User: Here are the two sequences, the target first.
Target, a bacterial gamma-glutamylcyclotransferase: MKYFAYGSNMSLLRLRARVPSAERIGRFTLVEHALRFHKWSKKDQSAKCDALFTGNPGDVVIGALFEIPRSEKGPLDRAEGLGFGYEEKRVTVTDALENSVDAFTYCATSTDPSLLPHSWYLNHVIVGAKETGVPADYLDAISATPSQEDPDRKRDARERAIYD
Starting design, a 79-residue minibinder: SEELRRIAARLQRQLERLAERYRGQDPRWQEQLAHAFFILEESSRSAAGLDLVQYIISLFESGSSADEIEAWLDGLDSP

Predicted starting complex, target first:
Amino acid sequence: MKYFAYGSNMSLLRLRARVPSAERIGRFTLVEHALRFHKWSKKDQSAKCDALFTGNPGDVVIGALFEIPRSEKGPLDRAEGLGFGYEEKRVTVTDALENSVDAFTYCATSTDPSLLPHSWYLNHVIVGAKETGVPADYLDAISATPSQEDPDRKRDARERAIYD
Amino acid sequence: SEELRRIAARLQRQLERLAERYRGQDPRWQEQLAHAFFILEESSRSAAGLDLVQYIISLFESGSSADEIEAWLDGLDSP
């Protein structure tokens, strides 16, 4: 199955903690969508990523396409909170050679644009964006995203330590 | 739907039994179960959301540690 990741799951190390058999295909683009850090994480009152449909041809989300086995789709759905703040969306994504691929992704159903991502979550997105090889201006925009420190210092340390 | 409401009621009772089973133990169990109750409340109209709650219950029932359940719940909803 083809999975399009645009947030923290662009980090292969992070994705494989949940989808051990995930294999990177390459960098792909989702048109008429914009990257937002506005999905409401109700547990900790933080923001997570969304690919917001805008309908504007000038808007793009850049991400990684992965191959995953069907047996690992259910575990991924659960880890992504399918039915709890995210929904599955079928999308068509394109590479730099204009090859089109049908894939699934997750889009937010609960949003609050006043929230900030935790700095450890933003770090996952930055690492994943670098691994994906997104353009420098796209990476700069991600890196400039306002963030807040997680008051749960154990969680912050655990989430960062996967790259040690 | 009527079926989703029936499943949600069953999952509610399962969580209540777990909360009683872990009464007076490490307080992290009660915090994690409170989080599972919250997910059930927010997701009761979704088959996928009810499957998520069912999976969380299975973590408790399979003998996962409080640390393992906490780490799994902390990683939730991160596309």
């Amino acid at each position: 199955m083809k999975y399009f990741a645009y947030g923290s799951n662009m980090s292969l190390l992070r994705l494989r903690a949940r989808v051990p058999s995930a294999e990177r295909i390459g960098r792909f683009t989702l048109v008429e969508h914009a990257l937002r850090f506005h999905k409401w994480s109700k547990k900790d009152q933080s923001a997570k990523c969304d690919a917001l449909f805008t309908g504007n041809p000038g808007d793009v989300v850049i991400g990684a396409l992965f191959e995953i086995p069907r047996s690992e789709k259910g575990p991924l759905d659960r880890a992504e909170g399918l039915g709890f703040g995210y929904e599955e969306k079928r999308v068509t994504v394109t590479d730099a050679l204009e090859n089109s691929v049908d894939a699934f992704t997750y889009c937010a159903t609960s949003t609050d644009p006043s929230l900030l991502p935790h700095s450890w979550y933003l770090n996952h997105v930055i690492v994943g964006a670098k691994e994906t090889g997104v353009p420098a201006d796209y990476l700069d925009a991600i890196s400039a995203t306002p963030s807040q420190e997680d008051p749960d210092r154990k969680r912050d340390a655990r989430e960062r330590a996967i790259y040690d | 739907s009527e079926e989703l409401r029936r499943i949600a009621a069953r999952l509610q009772r399962q969580l209540e039994r777990l909360a009683e089973r872990y009464r007076g133990q490490d307080p992290r169990w009660q915090e994690q179960l409170a989080h599972a109750f919250f997910i059930l409340e927010e997701s009761s109209r979704s088959a996928a959301g009810l499957d998520l709650v069912q999976y969380i219950i299975s973590l408790f029932e399979s003998g996962s540690s409080a640390d393992e359940i906490e780490a799994w719940l902390d990683g939730l909803d991160s596309p």
Where does the binder sit, and what are its effects judged on?

Advisor: Three of its helices and its C-terminal tail cover a patch of the target rich in positive charge: Lys39, Lys42, Lys43, Lys48, Arg78, Arg155 and Arg158, with Phe84 and several tyrosines among them. Everything here is computed, not measured: each effect is inferred by comparing how a structure prediction model scores the interfaces. Whether any of these designs really binds is unknown.

User: Start with helix 3, where the binder's Leu52 touches target Arg78. What does p.Leu52Val do?

Advisor: This mutant is expected to reduce affinity strongly, so the starting design remains the incumbent. Val52 still reaches Arg78 and also meets Phe84, but the binder's Phe38 and Glu42 lose their contacts with Phe84, and Ser43 loses its hydrogen bond to the backbone of Gly83. Valine is shorter than leucine, and probably fills the space less well.

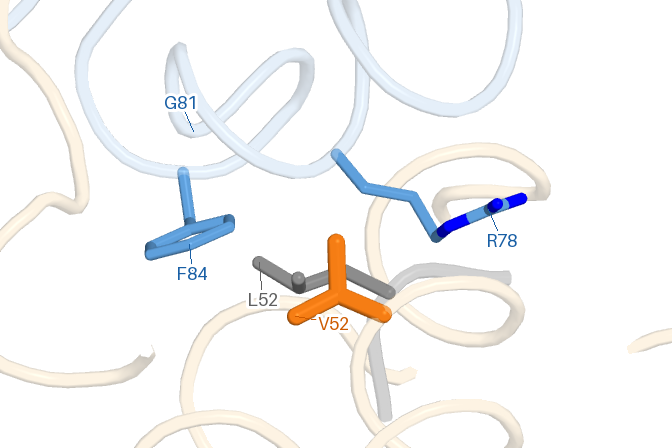
Close-up of p.Leu52Val, with the old side chain in gray, the new one in orange and target residues Arg78, Gly81 and Phe84 in blue. Here and below, any dashes link polar atoms that lie close in one sampled model; the discussion ignores those that don't recur across predictions.

User: Tyr55, also on helix 3, lies against Arg78 too. What about p.Tyr55Arg?

Advisor: A strong reduction in affinity is expected, and the incumbent stays. The model can't place this mutant reliably on the target, so there are no new contacts to read. The likely problem is charge, since the edit brings a second arginine up to Arg78.

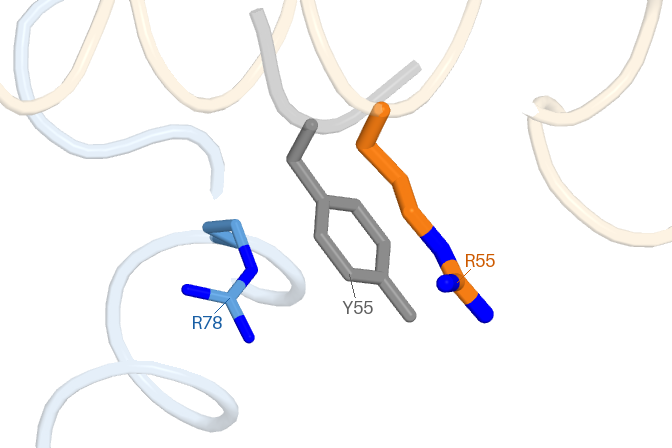
Close-up of p.Tyr55Arg beside target residue Arg78.

User: On helix 4, the small Ala71 touches target Arg158. And p.Ala71Ile?

Advisor: Here the edit is expected to enhance affinity, and the mutant becomes the incumbent. Ile71 keeps the contact with Arg158 and probably covers more of that long side chain than alanine can. The gain comes even though the binder's Glu42 no longer shows its salt bridge with target Lys42.

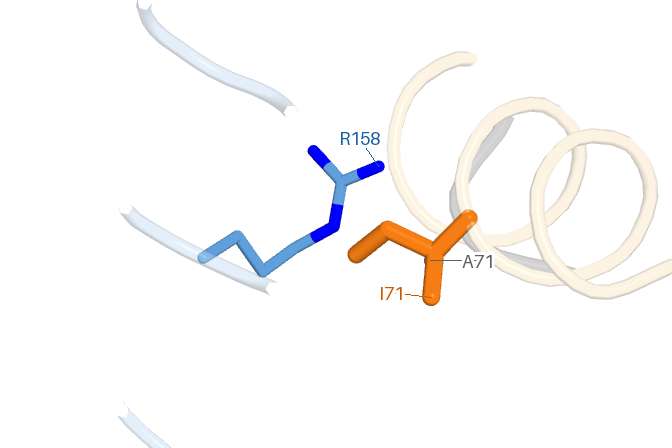
Close-up of p.Ala71Ile beside target residue Arg158.

User: With Ile71 in place, Tyr55 still sits on Arg78. What happens to p.Tyr55Arg in this background?

Advisor: Affinity is again expected to fall sharply, and the incumbent is unchanged. As before, the model finds no dependable placement. Ile71 doesn't rescue the edit, which fits the idea that Arg78 repels a positive neighbor.

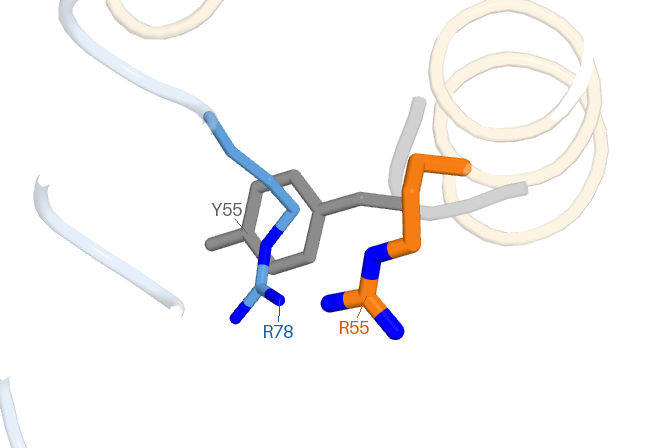
Close-up of p.Tyr55Arg in the Ile71 background, beside target residue Arg78.

User: Back to helix 2. Ser43's side chain hydrogen-bonds to the backbone of target Gly83. What does p.Ser43Glu do there?

Advisor: It is expected to reduce affinity strongly, so the incumbent holds. Glu43 lies against Gly83 and Phe84 without the hydrogen bond, and the neighboring Glu42 loses its contact with Phe84. A longer, charged side chain seems a poor match for a spot that suited a small polar one.

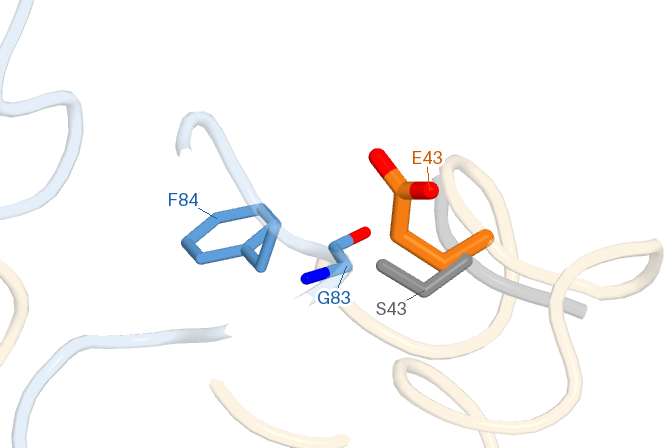
Close-up of p.Ser43Glu beside target residues Gly83 and Phe84.

User: Position 55 once more, where tyrosine touches Arg78: how about p.Tyr55His?

Advisor: Little change in affinity is expected, and the incumbent is kept. His55 still rests on Arg78, and the binder's Asp51 now touches that arginine as well. Tyrosine and histidine are both aromatic, and histidine is mostly uncharged at neutral pH, which may be why it is tolerated where arginine isn't.

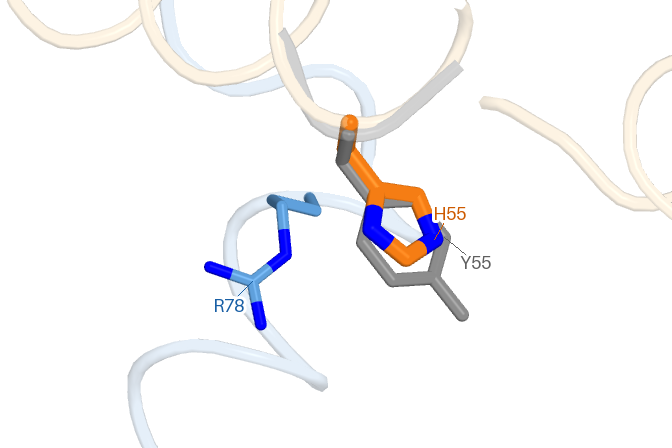
Close-up of p.Tyr55His beside target residue Arg78.

User: Near the end of helix 4, Gly75 makes a hydrogen bond to target Arg18 through its backbone. What does p.Gly75Asp change?

Advisor: Affinity is expected to stay about level, so the incumbent remains. The backbone bond to Arg18 survives, as any side chain would allow in principle. The new carboxylate sits near target Glu159, a like charge that offers no obvious benefit.

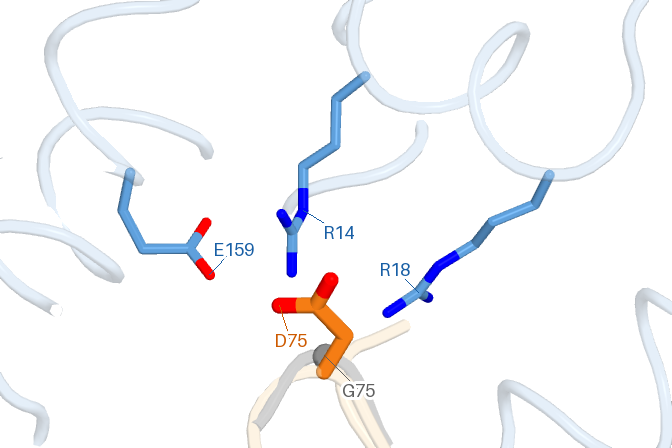
Close-up of p.Gly75Asp beside target residues Arg14, Arg18 and Glu159.

User: In the tail, Ser78 bonds to target Ser8 and Glu80 through its backbone. Does p.Ser78Ala matter?

Advisor: Hardly: the prediction is for nearly unchanged affinity, and the incumbent stays. Ala78 keeps both backbone hydrogen bonds and touches Tyr121. The serine hydroxyl therefore appears dispensable.

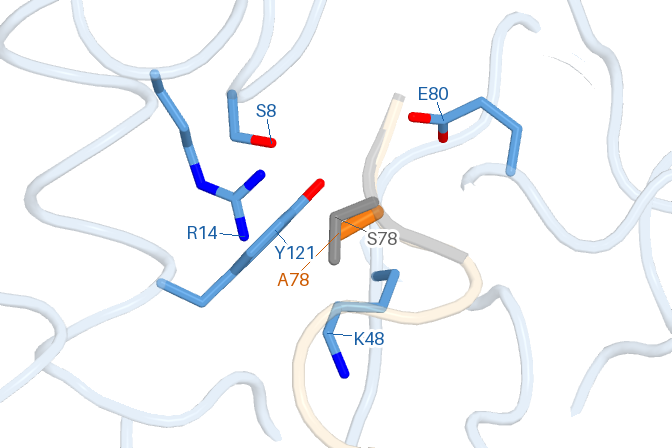
Close-up of p.Ser78Ala beside target residues Ser8, Arg14, Lys48, Glu80 and Tyr121.

User: Asp74, on helix 4, forms salt bridges with target Lys43, Arg155 and Arg158, though it also lies near the like-charged Asp152. What about p.Asp74Glu, which keeps the charge?

Advisor: The mutant is expected to reduce affinity strongly, and the incumbent isn't replaced. Glu74 holds only the salt bridge with Arg158 and still sits near Asp152. The charge is the same, so the longer side chain is the likely culprit.

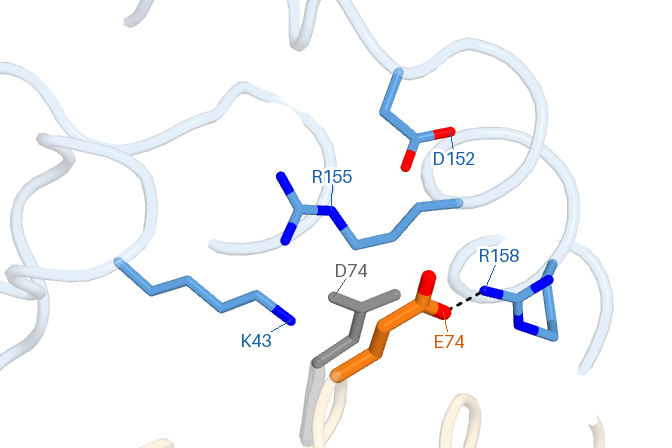
Close-up of p.Asp74Glu beside target residues Lys43, Asp152, Arg155 and Arg158.

User: The last residue, Pro79, pairs by backbone with target Gly7, Ser8 and Asn9 and touches Glu80, Tyr86 and Tyr106. And p.Pro79Ala?

Advisor: This edit is expected to enhance affinity, and the mutant, carrying Ile71 and Ala79, is the new incumbent. Ala79 touches Tyr6 and Tyr86, keeps the backbone pairing with Gly7 and adds a backbone hydrogen bond to Glu80. Other contacts disappear, so the list alone doesn't explain the gain; a less rigid backbone without proline's ring may contribute.

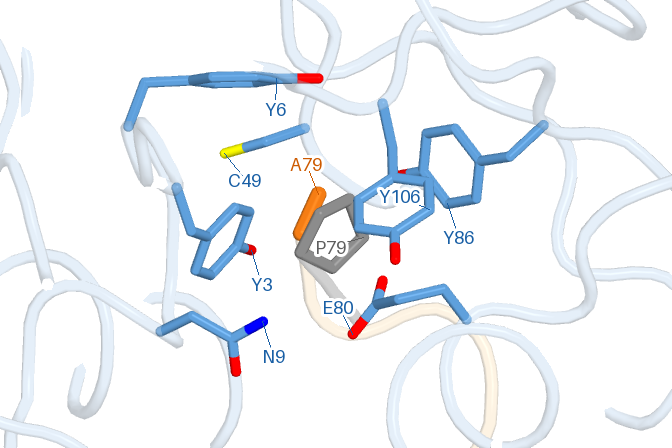
Close-up of p.Pro79Ala beside target residues Tyr3, Tyr6, Asn9, Cys49, Glu80, Tyr86 and Tyr106.

User: Asp74 still bridges Lys43, Arg155 and Arg158. What does p.Asp74Pro do?

Advisor: A large loss of affinity is expected, leaving the incumbent in place. No trustworthy placement comes out of the model. Proline carries no charge to answer those three basic residues, and it also tends to disrupt helices.

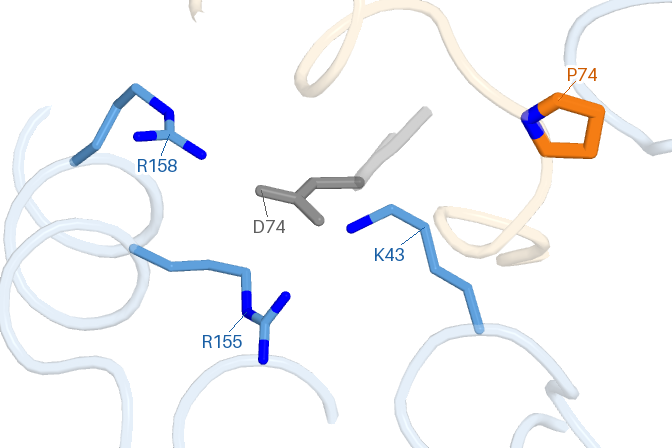
Close-up of p.Asp74Pro, laid onto the earlier design's pose, beside target residues Lys43, Arg155 and Arg158.

User: Ile39, on helix 2, lies against target Phe84. Would p.Ile39Tyr suit an aromatic neighbor?

Advisor: Apparently not, as it is expected to reduce affinity strongly; the incumbent stands. Tyr39 does touch Phe84, but the binder's His35 loses its own contact there. The bulkier ring may crowd the spot.

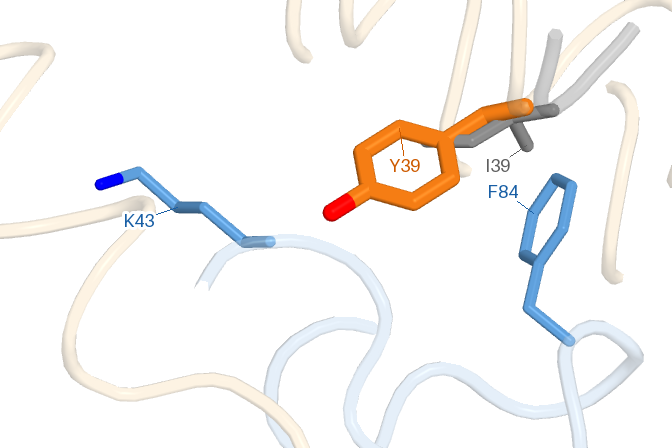
Close-up of p.Ile39Tyr beside target residues Lys43 and Phe84.

User: Now a double mutant, p.Asp51Trp plus p.Asp77Trp. Asp51 bridges target Arg78; Asp77 bridges Lys39, bonds to Ser41, pairs by backbone with Ala79 and touches Tyr86. What follows?

Advisor: Affinity is expected to drop steeply, so the incumbent is retained. The model gives no reliable placement for either tryptophan. Both edits swap a negative charge for a large neutral ring at a basic surface, but their separate shares can't be told apart.

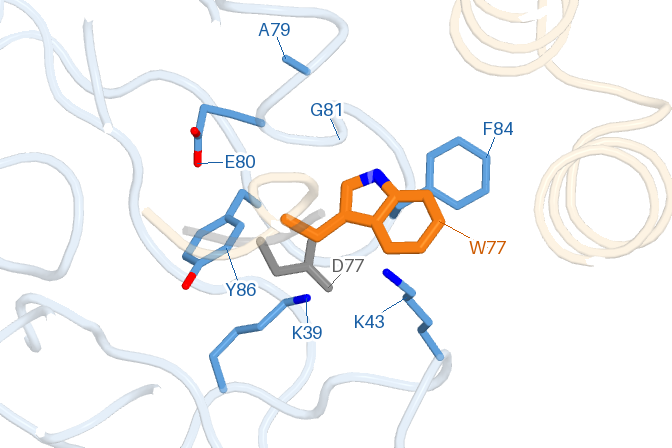
Close-up of p.Asp77Trp from the double mutant, beside target residues Lys39, Lys43, Ala79, Glu80, Gly81, Phe84 and Tyr86.

User: Another pair, on helix 2: p.His35Phe plus p.Phe38Leu. His35 touches Lys43 and Phe84, and Phe38 touches Lys42 and Phe84. What do they do together?

Advisor: Together they are expected to enhance affinity, and this mutant becomes the incumbent. Phe35 now spans Lys42, Lys43 and Phe84, while Leu38 keeps only Phe84. A nonpolar ring at 35 may suit Phe84 better, but the pair doesn't show which edit helps.

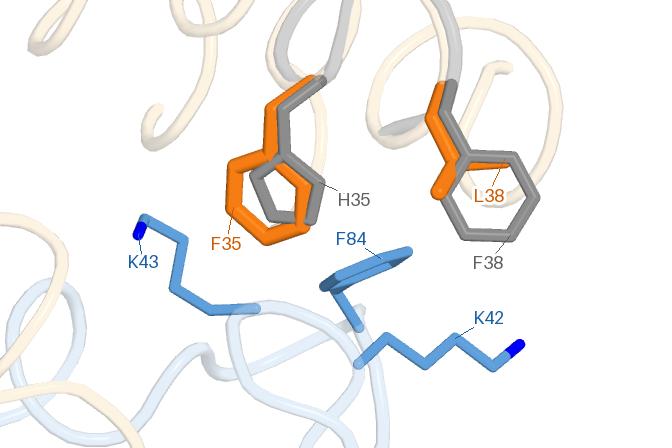
Close-up of p.His35Phe plus p.Phe38Leu beside target residues Lys42, Lys43 and Phe84.

User: What of p.Ile39Leu plus p.Glu42Asp? Ile39 touches Phe84, and Glu42 bridges Lys42 while also touching Phe84.

Advisor: The combination is expected to reduce affinity, so the incumbent carries on. Both new residues keep the old contacts, yet Leu38 loses Phe84 and Ser43 loses its bond to the Gly83 backbone. Small shifts in shape may disturb these neighbors, though neither edit can be blamed alone.

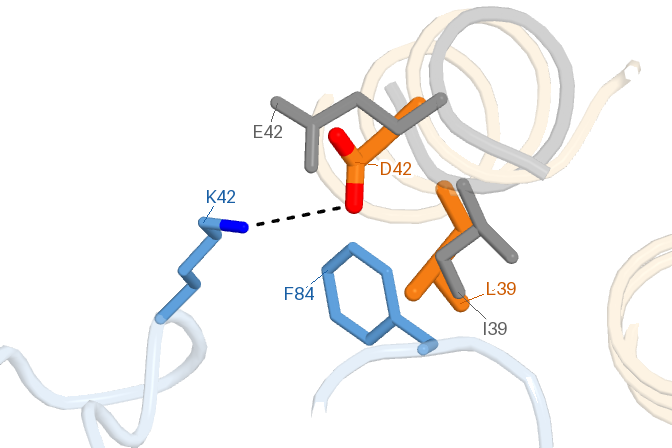
Close-up of p.Ile39Leu plus p.Glu42Asp beside target residues Lys42 and Phe84.

User: And p.Phe35Gln, where phenylalanine covers Lys42, Lys43 and Phe84?

Advisor: This one is expected to reduce affinity, and the incumbent stays. Gln35 gains a side-chain hydrogen bond to the backbone of Lys43 but no longer touches Lys42 or Phe84. The lost nonpolar, aromatic surface probably outweighs the new bond.

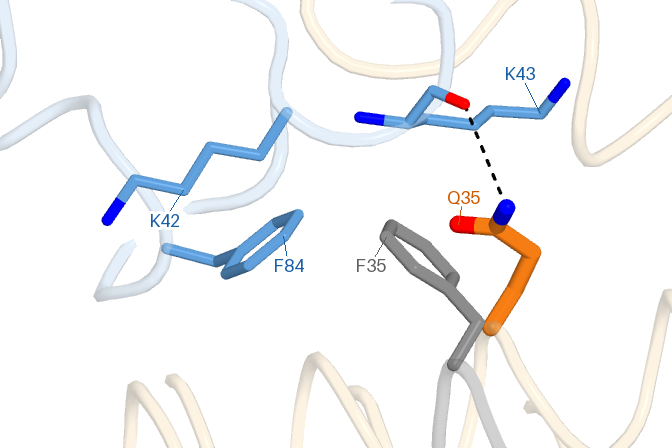
Close-up of p.Phe35Gln beside target residues Lys42, Lys43 and Phe84.

User: Which design is best overall, and what does this target want from a binder?

Advisor: The best is the incumbent with Phe35, Leu38, Ile71 and Ala79, predicted to bind far better than the starting design.
Final design: SEELRRIAARLQRQLERLAERYRGQDPRWQEQLAFAFLILEESSRSAAGLDLVQYIISLFESGSSADEIEIWLDGLDSA

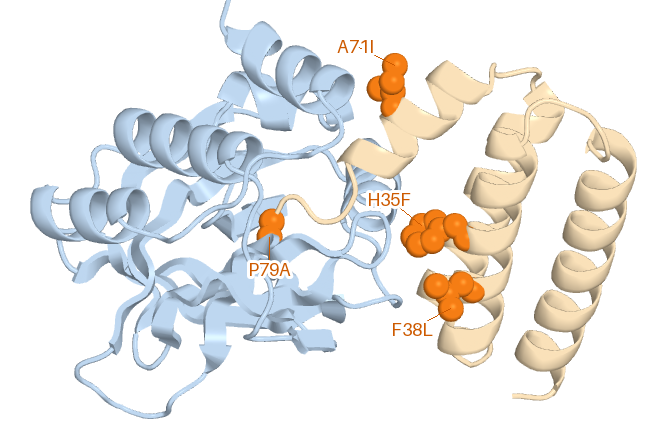
The whole final complex, with the target in pale blue, the binder in pale orange and the side chains that differ from the start as orange spheres.

The predictions favor acids of the right length against the basic patch. Asp74 is the clearest case, since neither glutamate nor proline replaces it. Asp51 and Asp77 also look worth keeping, though they were only changed together.

Around Phe84 and Arg78, they favor nonpolar side chains of fitted size: Leu52 over valine, Ile39 over tyrosine, and Phe35 over glutamine. Whether Phe35 itself beats histidine, or leucine alone hurts at 39, stays open. Position 55 accepts tyrosine or histidine, and position 43 prefers small, polar serine to glutamate.

Isoleucine at 71 is favored beside Arg158, and alanine over proline at 79. Positions 75 and 78 look tolerant of the single edits tried, perhaps because their backbones do the bonding.

What to avoid is positive charge facing Arg78, extra bulk at 39, and proline at 74.